# A nanobody against a 4Fe-4S ferredoxin

The starting design is a nanobody (VHH) that lays all three CDR loops against its target, a 4Fe-4S ferredoxin from the TACK group. Every structure here is a prediction, and each verdict on binding is computed from those structures rather than measured.

Target: MIASGKALLTQRIKVSRGEIHIIDERCKQCRLCIELCPKEVLQESEKVNEKGYHLPEVIEKPEEGKICVACGICEIACPEYAIWVKEKKKNHQNGEINGKSSSNR

Starting design: QVQLQESGGGLVQAGGSLRLSCAASGSTSGILYMDWDRQAPGKQRELVATILYNGLTRYADSVKGRFTISRDNAKNTVYLQMNSLKPEDTAVYYCNARQLEPDGSNYSYWGQGTQVTVSS

Computed backbone of the complex, before any changes:
């Protein structure tokens, strides 16, 4: 957790890369995740769930800088809780974070 | 860098109201969303409310209809209006911001927290 015996006025935690996970049956094609992704790694796909809604799909283009950075906005925006983001940690985070970045949604 | 300063906490009787403020300063462009989280002693920190850069808001079920998150862009300040307070709302309330920088880096910033105590 954020710990401070002394006051830390603001704590900064770098977040690096993320995996986007979609729970197909919950999606109702509102497109908010697609429209709000600042890295533009989501688009509407040809796949449909059982209710006939088109699912989002992840398309990364690293050469254009279009990679998921685990910002979490798609997860927050989804009214159906059909999309969430898992942080991919390979960074040289010193031992200060107990096994995971402390920033969460 | 972004600095966050919470204020507005205090002691209030059940049924009362408080308004929390979180002022953001520094290099604030690229903020994607800002949250209020809370943590009671011995409990896990939980999300209370979020406001996205496009104005969309989200609330925890436990506060829906009682709390309202809002933003004053001119002051770079987010507010949490807390009405109909209950003793179980007693916690330290933290402001959080997620920022995306032009180089693709993104960062989460946390304030120091402000104590809210609701007496029965």
């Amino acid at each position: 957790m954020i710990a401070s015996g002394k006051a830390l006025l603001t704590q900064r935690i770098k977040v690096s890369r993320g995996e986007i996970h979609i729970i197909d049956e919950r999606c109702k094609q509102c497109r908010l995740c697609i429209e709000l992704c600042p890295k533009e790694v989501l688009q509407e796909s040809e796949k449909v769930n059982e209710k006939g809604y088109h699912l989002p799909e992840v398309i990364e283009k690293p050469e254009e800088g279009k990679i998921c950075v685990a910002c979490g906005i798609c997860e927050i925006a989804c009214p159906e809780y059909a999309i969430w983001v898992k942080e991919k940690k390979k960074n040289h985070q010193n031992g200060e974070i107990n096994g995971k970045s402390s920033s969460n949604r | 860098q972004v600095q966050l300063q919470e204020s507005g906490g205090g002691l209030v009787q059940a049924g009362g109201s408080l308004r929390l403020s979180c002022a953001a300063s520094g290099s604030t462009s690229g903020i994607l969303y800002m949250d209020w989280d809370r943590q009671a002693p011995g409990k896990q920190r939980e999300l209370v409310a979020t406001i996205l850069y496009n104005g969309l808001t989200r609330y925890a079920d436990s506060v829906k209809g009682r709390f309202t998150i809002s933003r004053d862009n001119a002051k770079n300040t987010v507010y949490l209006q807390m009405n109909s307070l209950k003793p179980e709302d007693t916690a330290v309330y933290y402001c959080n911001a997620r920022q995306l920088e032009p180089d693709g880096s993104n960062y989460s910033y946390w304030g120091q927290g402000t104590q809210v105590t609701v007496s029965s």

Numbering runs sequentially along each chain, not by an antibody scheme. The binder's CDR1 and CDR2 cover a largely nonpolar patch formed by target Leu36, Pro38, Cys71, Ile73, Ile76 and Ala77. Binder Asn106 and Ser108 in CDR3, with framework Trp110, pair backbone to backbone with target Val15, Ile13 and Gln11, respectively. Binder Glu101 forms a salt bridge with target Arg12.

Each trial starts from the best design so far and is compared with it. Swaps always refer to the binder.

## CDR3 along the target strand

Q: In trial 1, is predicted binding diminished by p.Asn106Pro?

A: Yes, greatly, so Asn106 stays. Proline keeps a backbone bond with target Val15 but loses asparagine's side-chain hydrogen bonds to the backbone of target Val15 and Val69, and its contact with Cys71. The pose shifts, perhaps because the rigid ring constrains the loop.

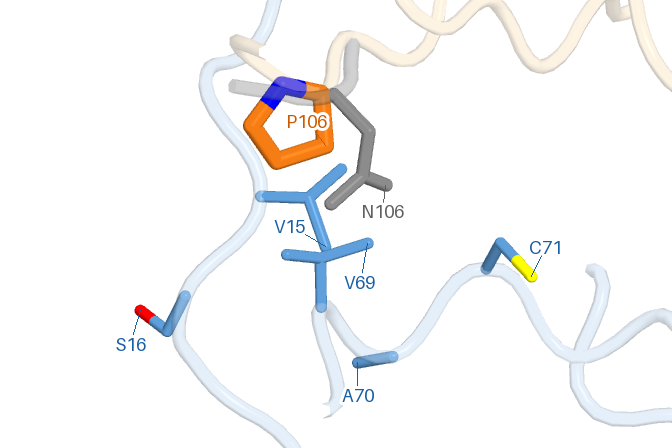
The p.Asn106Pro swap near target Val15, Val69 and Cys71, with the old side chain gray, the new one orange and target residues blue. Each close-up shows one of several predicted models, with close polar atoms joined by dashes; a bond that most other predictions lack is treated as absent in the text.

Q: What would you expect from p.Ser108Ala in trial 2?

A: Expect roughly unchanged binding; Ser108 stays. Both residues bond to target Ile13 through the backbone, so the hydroxyl seems dispensable. A few contacts elsewhere, including the salt bridge to target Arg12, disappear at little apparent cost.

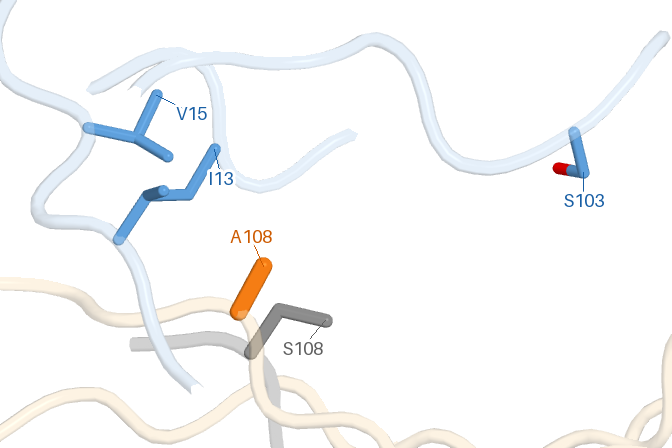
The p.Ser108Ala swap beside target Ile13 and Val15.

Q: Rank trial 3, p.Ser108Arg, against the best design so far: which binds more strongly?

A: The variant is predicted to, and it is carried forward. Arginine gives up the backbone bond to target Ile13 and only grazes Gln11 and Arg12. The pose shifts, bringing binder Ser105 against target Lys14 while other contacts lapse. These changes do not readily explain the gain.

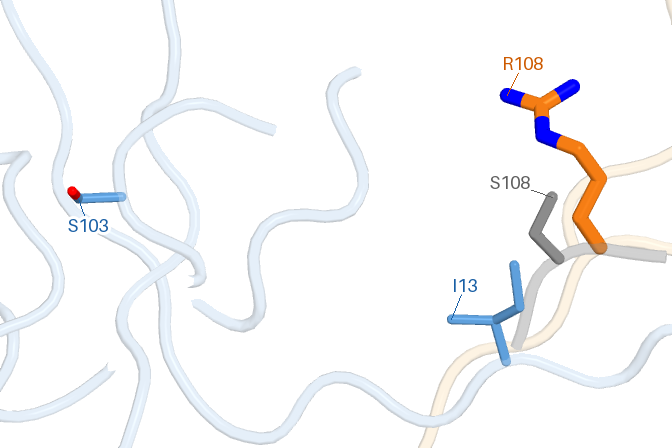
The p.Ser108Arg swap with target Ile13 and Ser103.

Q: Does p.Asn106Tyr, in trial 4, gain or lose affinity?

A: It loses predicted affinity and is dropped. Asparagine's side-chain bonds to target Val15 and Val69 give way to packing on Val15, Val69, Ala70 and Cys71, plus bonds to the backbone of Val15 and Cys71. Despite these added contacts, the ring may be too bulky here.

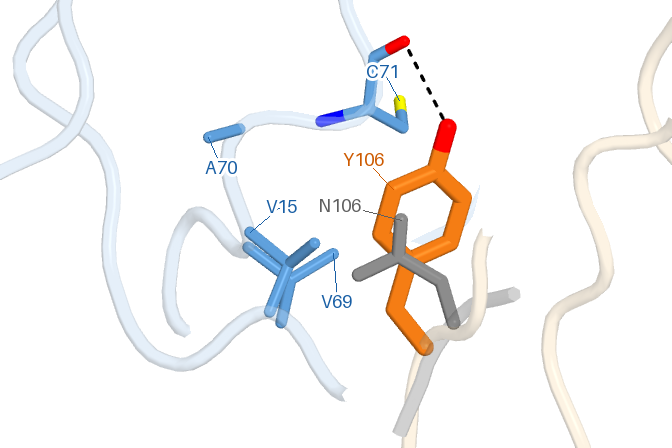
The p.Asn106Tyr swap among target Val15, Val69, Ala70 and Cys71.

## The loops around target Cys71 and Leu36

Q: Trial 5 tries p.Tyr33Ile: good idea or bad idea for binding?

A: Bad, by the prediction: binding drops sharply, and Tyr33 stays. Isoleucine still lies against target Ile73 and Ile76 and adds Gly72, but cannot reproduce tyrosine's hydrogen bond to the target Cys71 backbone. Nonpolar contact alone seems insufficient at this CDR1 position.

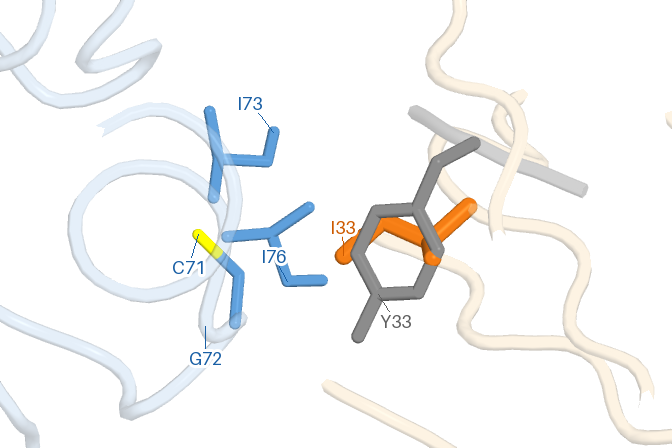
The p.Tyr33Ile swap with target Cys71, Gly72, Ile73 and Ile76.

Q: In trial 6, is predicted binding diminished by p.Tyr33Arg/p.Asn106Leu?

A: No, it is enhanced, and both swaps are kept. Arg33 preserves the bond to the target Cys71 backbone and adds one to Gly72. Leu106 trades asparagine's side-chain bonds for a backbone bond with target Val15 and packing on Val15, Val69 and Cys71. A long donor and a nonpolar filler each plausibly suit their sites, but their contributions cannot be separated.

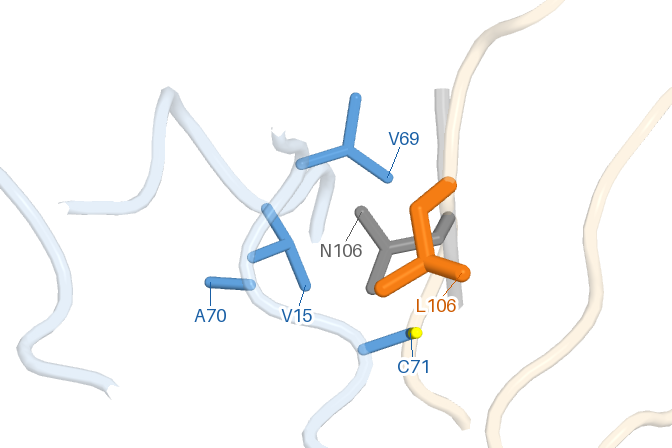
The p.Asn106Leu swap among target Val15, Val69, Ala70 and Cys71.

Q: What would you expect from p.Asn54Ser in trial 7?

A: Expect about the same binding, so Asn54 stays. In CDR2, asparagine only brushes target Leu36, while serine rests against it. This contact probably contributes little either way.

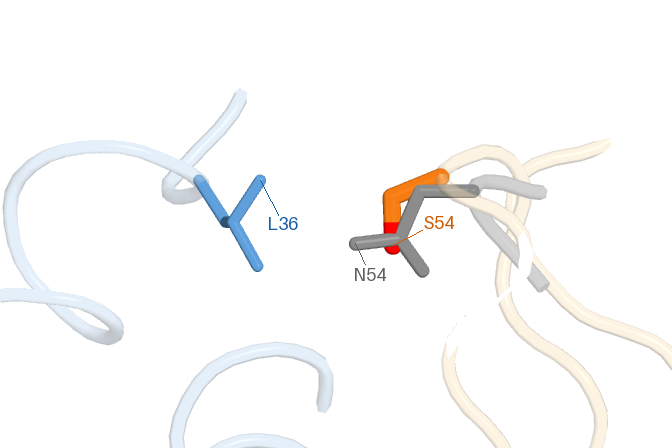
The p.Asn54Ser swap beside target Leu36.

Q: Rank trial 8, p.Arg33Lys/p.Leu100Val/p.Leu106Ile, against the best design so far.

A: The best design so far is predicted to bind far more strongly and stands. The swaps alter Arg33's bonding group, shorten Leu100, which rests on target Pro38 and Lys39, and reshape Leu106 beside target Val15. The variant yields no reliable pose, so its contacts are unknown and no single swap can be blamed.

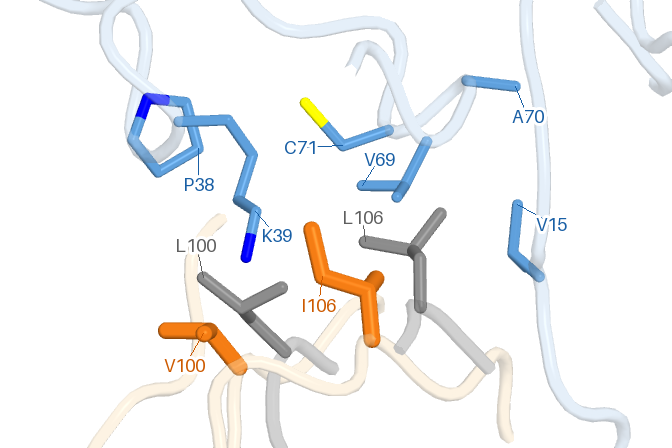
The p.Leu100Val and p.Leu106Ile swaps with target Val15, Pro38, Lys39, Val69 and Cys71.

## The CDR3 tip and its neighbours

Q: Does p.Arg33Phe/p.Ser105Asn/p.Leu106Asn, in trial 9, gain or lose affinity?

A: It loses much of its predicted affinity and is set aside. Phe33 touches target Ile73 and Ile76 but makes neither of arginine's hydrogen bonds. Asn105 gains a bond to target Lys14, and Asn106 one to the target Val69 backbone. The loss at position 33 may outweigh these gains, echoing trial 5, though it is not isolated here.

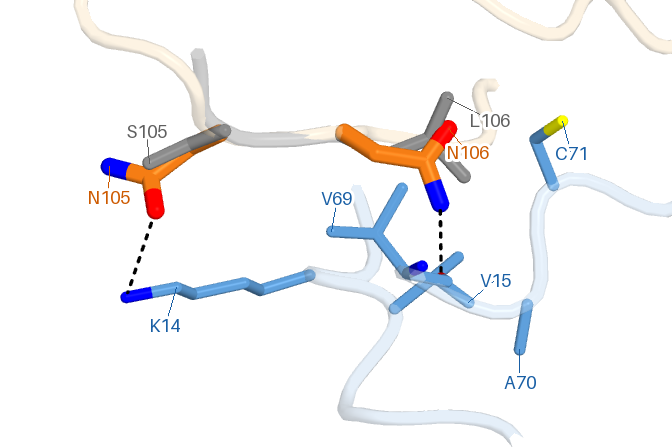
The p.Ser105Asn and p.Leu106Asn swaps near target Lys14, Val15 and Val69.

Q: Trial 10 tries p.Ser105Val/p.Leu106Trp: good idea or bad idea?

A: Bad, in the model: binding drops, and neither swap is kept. Val105 packs against target Lys14, which serine hardly reaches, and Trp106 keeps leucine's partners. However, binder Leu32 and Arg98 lose contacts around target Cys71, suggesting that the large ring crowds its neighbours.

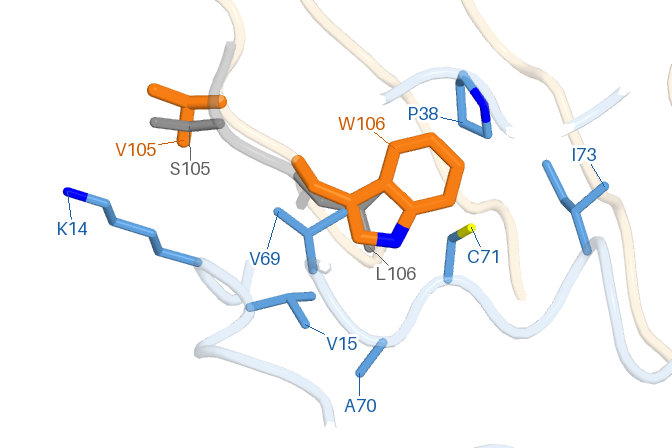
The p.Ser105Val and p.Leu106Trp swaps near target Lys14, Val15, Val69 and Cys71.

Q: In trial 11, is predicted binding diminished by p.Gly104Leu/p.Leu106Glu?

A: Yes, severely, and both are discarded. Leu104 keeps glycine's backbone bond to target Lys39 and adds contact with Gly65, while Glu106 retains leucine's partners. The contacts alone do not explain the drop. Burying a charge among nonpolar residues is a likely cost, and losing glycine's flexibility may be another.

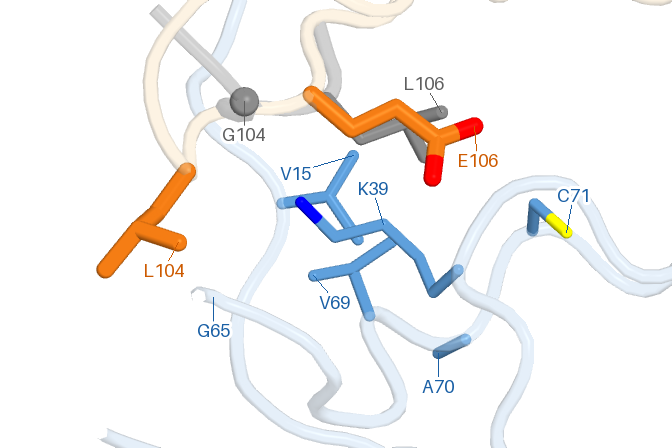
The p.Gly104Leu and p.Leu106Glu swaps with target Val15, Lys39, Gly65 and Val69.

Q: What would you expect from p.Tyr107Phe in trial 12?

A: Expect essentially unchanged binding; Tyr107 stays. Either ring lies against target Arg12 and Lys14, whose long side chains offer nonpolar surface, so the hydroxyl appears to add little.

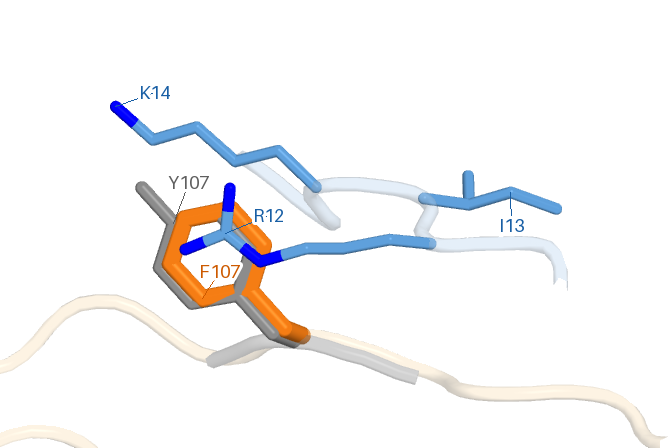
The p.Tyr107Phe swap beside target Arg12, Ile13 and Lys14.

## The helical patch and the strand edge

Q: Rank trial 13, p.Leu52Ile/p.Leu56Ile/p.Arg108Ala, against the best design so far.

A: The variant appears stronger in the prediction, and all three swaps are carried forward. In CDR2, Ile52 keeps leucine's contacts with target Ile73 and Ile76, and Ile56 reaches Ile76 as well as Ala77. Arg108 by now has a backbone bond to target Ile13, which alanine retains while giving up contact with Val15. Binder Arg98 lets go of target Cys71. Closer nonpolar packing may explain the gain, but no swap earns the credit alone.

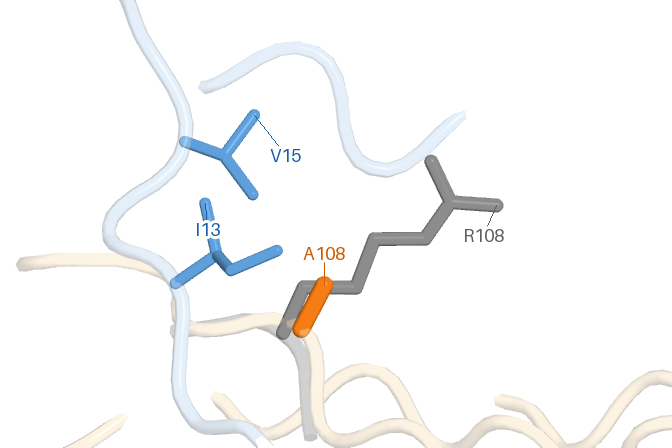
The p.Arg108Ala swap beside target Ile13 and Val15.

Q: Does p.Thr50Trp/p.Tyr53Phe, in trial 14, gain or lose affinity?

A: It loses predicted affinity and is not adopted. Trp50 touches target Ile76, as threonine does, gaining no partner for its bulk. Phe53 still covers target Leu36 and Ile73 but lacks tyrosine's hydrogen bond to the Leu36 backbone. Either change could be responsible.

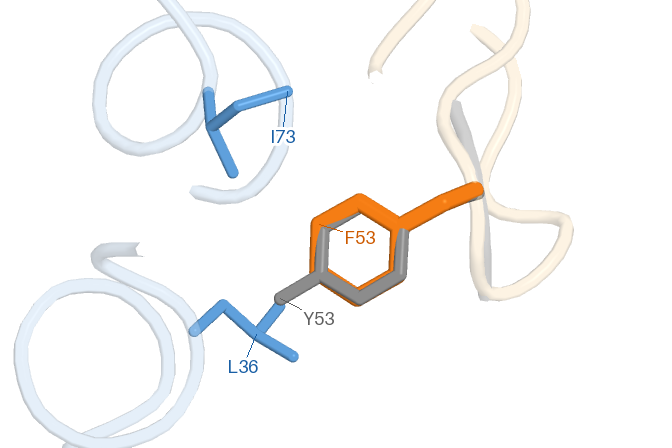
The p.Tyr53Phe swap beside target Leu36 and Ile73.

Q: Trial 15 tries p.Arg33Ser/p.Leu106Val: good idea or bad idea?

A: Bad, as modelled: binding falls steeply, and both are dropped. Ser33 loses the bond to target Cys71 and the packing on Ile76, and scarcely reaches Ile73. Val106 keeps leucine's partners, while binder Leu100 leaves target Lys39. Serine's short reach is the likelier cause, though valine may also fill its site less well.

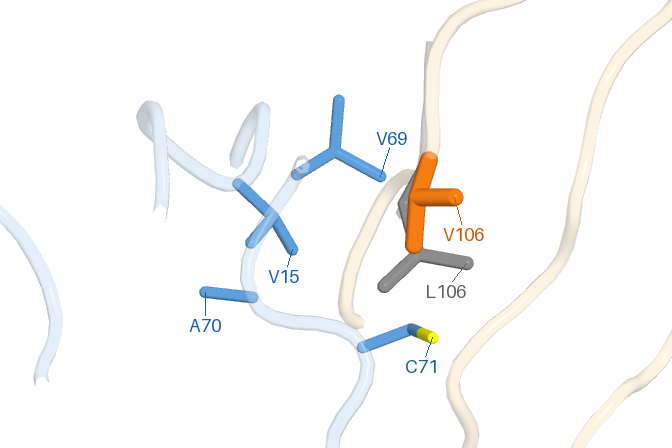
The p.Leu106Val swap among target Val15, Val69, Ala70 and Cys71.

Q: In trial 16, is predicted binding diminished by p.Leu106Glu/p.Ala108Gly?

A: Yes, greatly, so neither is kept. Both backbone bonds survive, but Glu106 loses leucine's packing on target Val15 and Cys71, keeping only Val69. As in trial 11, a charge seems ill suited here, and Gly108 may also loosen the strand.

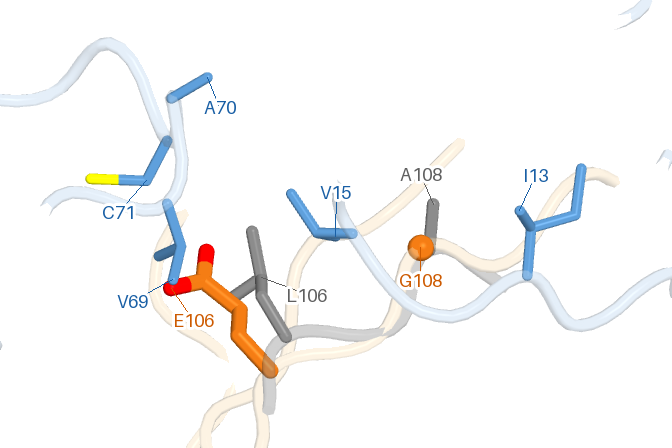
The p.Leu106Glu and p.Ala108Gly swaps with target Ile13, Val15, Val69 and Cys71.

## What this target wants from a binder

The best design overall comes from trial 13 and carries p.Tyr33Arg/p.Leu52Ile/p.Leu56Ile/p.Asn106Leu/p.Ser108Ala. Its interface is confidently modelled, and it is predicted to bind far better than the start.

Final design: QVQLQESGGGLVQAGGSLRLSCAASGSTSGILRMDWDRQAPGKQRELVATIIYNGITRYADSVKGRFTISRDNAKNTVYLQMNSLKPEDTAVYYCNARQLEPDGSLYAYWGQGTQVTVSS

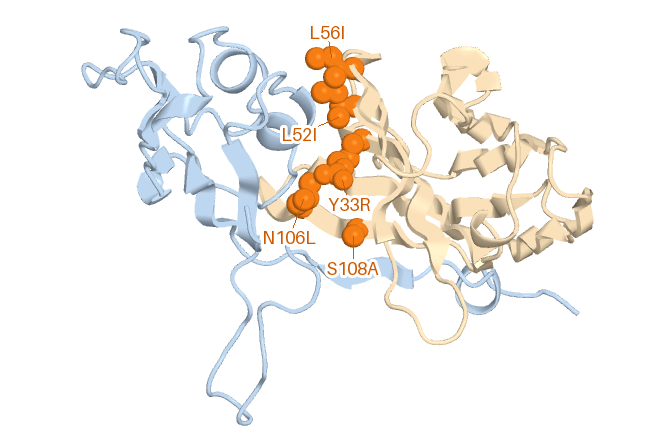
The whole final complex, target pale blue and binder pale orange, with side chains that differ from the start as orange spheres.

The predictions favor a long hydrogen-bond donor at binder position 33, such as arginine, that reaches the target Cys71 backbone. At binder 106 they favor leucine, medium-sized and nonpolar, against target Val15, Val69 and Cys71. In CDR2 they favor isoleucines at 52 and 56 over target Ile73, Ile76 and Ala77, with Thr50 and Tyr53 retained. Most of these preferences rest on combined swaps.

Backbone pairing from binder 106, 108 and 110 holds the target strand, with alanine sufficient at 108. Either tyrosine or phenylalanine serves at binder 107, and asparagine or serine at 54.

The predictions disfavor short or purely nonpolar residues at binder 33, and proline, large rings or a negative charge at 106. They also counsel against treating extra contacts or similar-looking side chains as a guarantee of binding.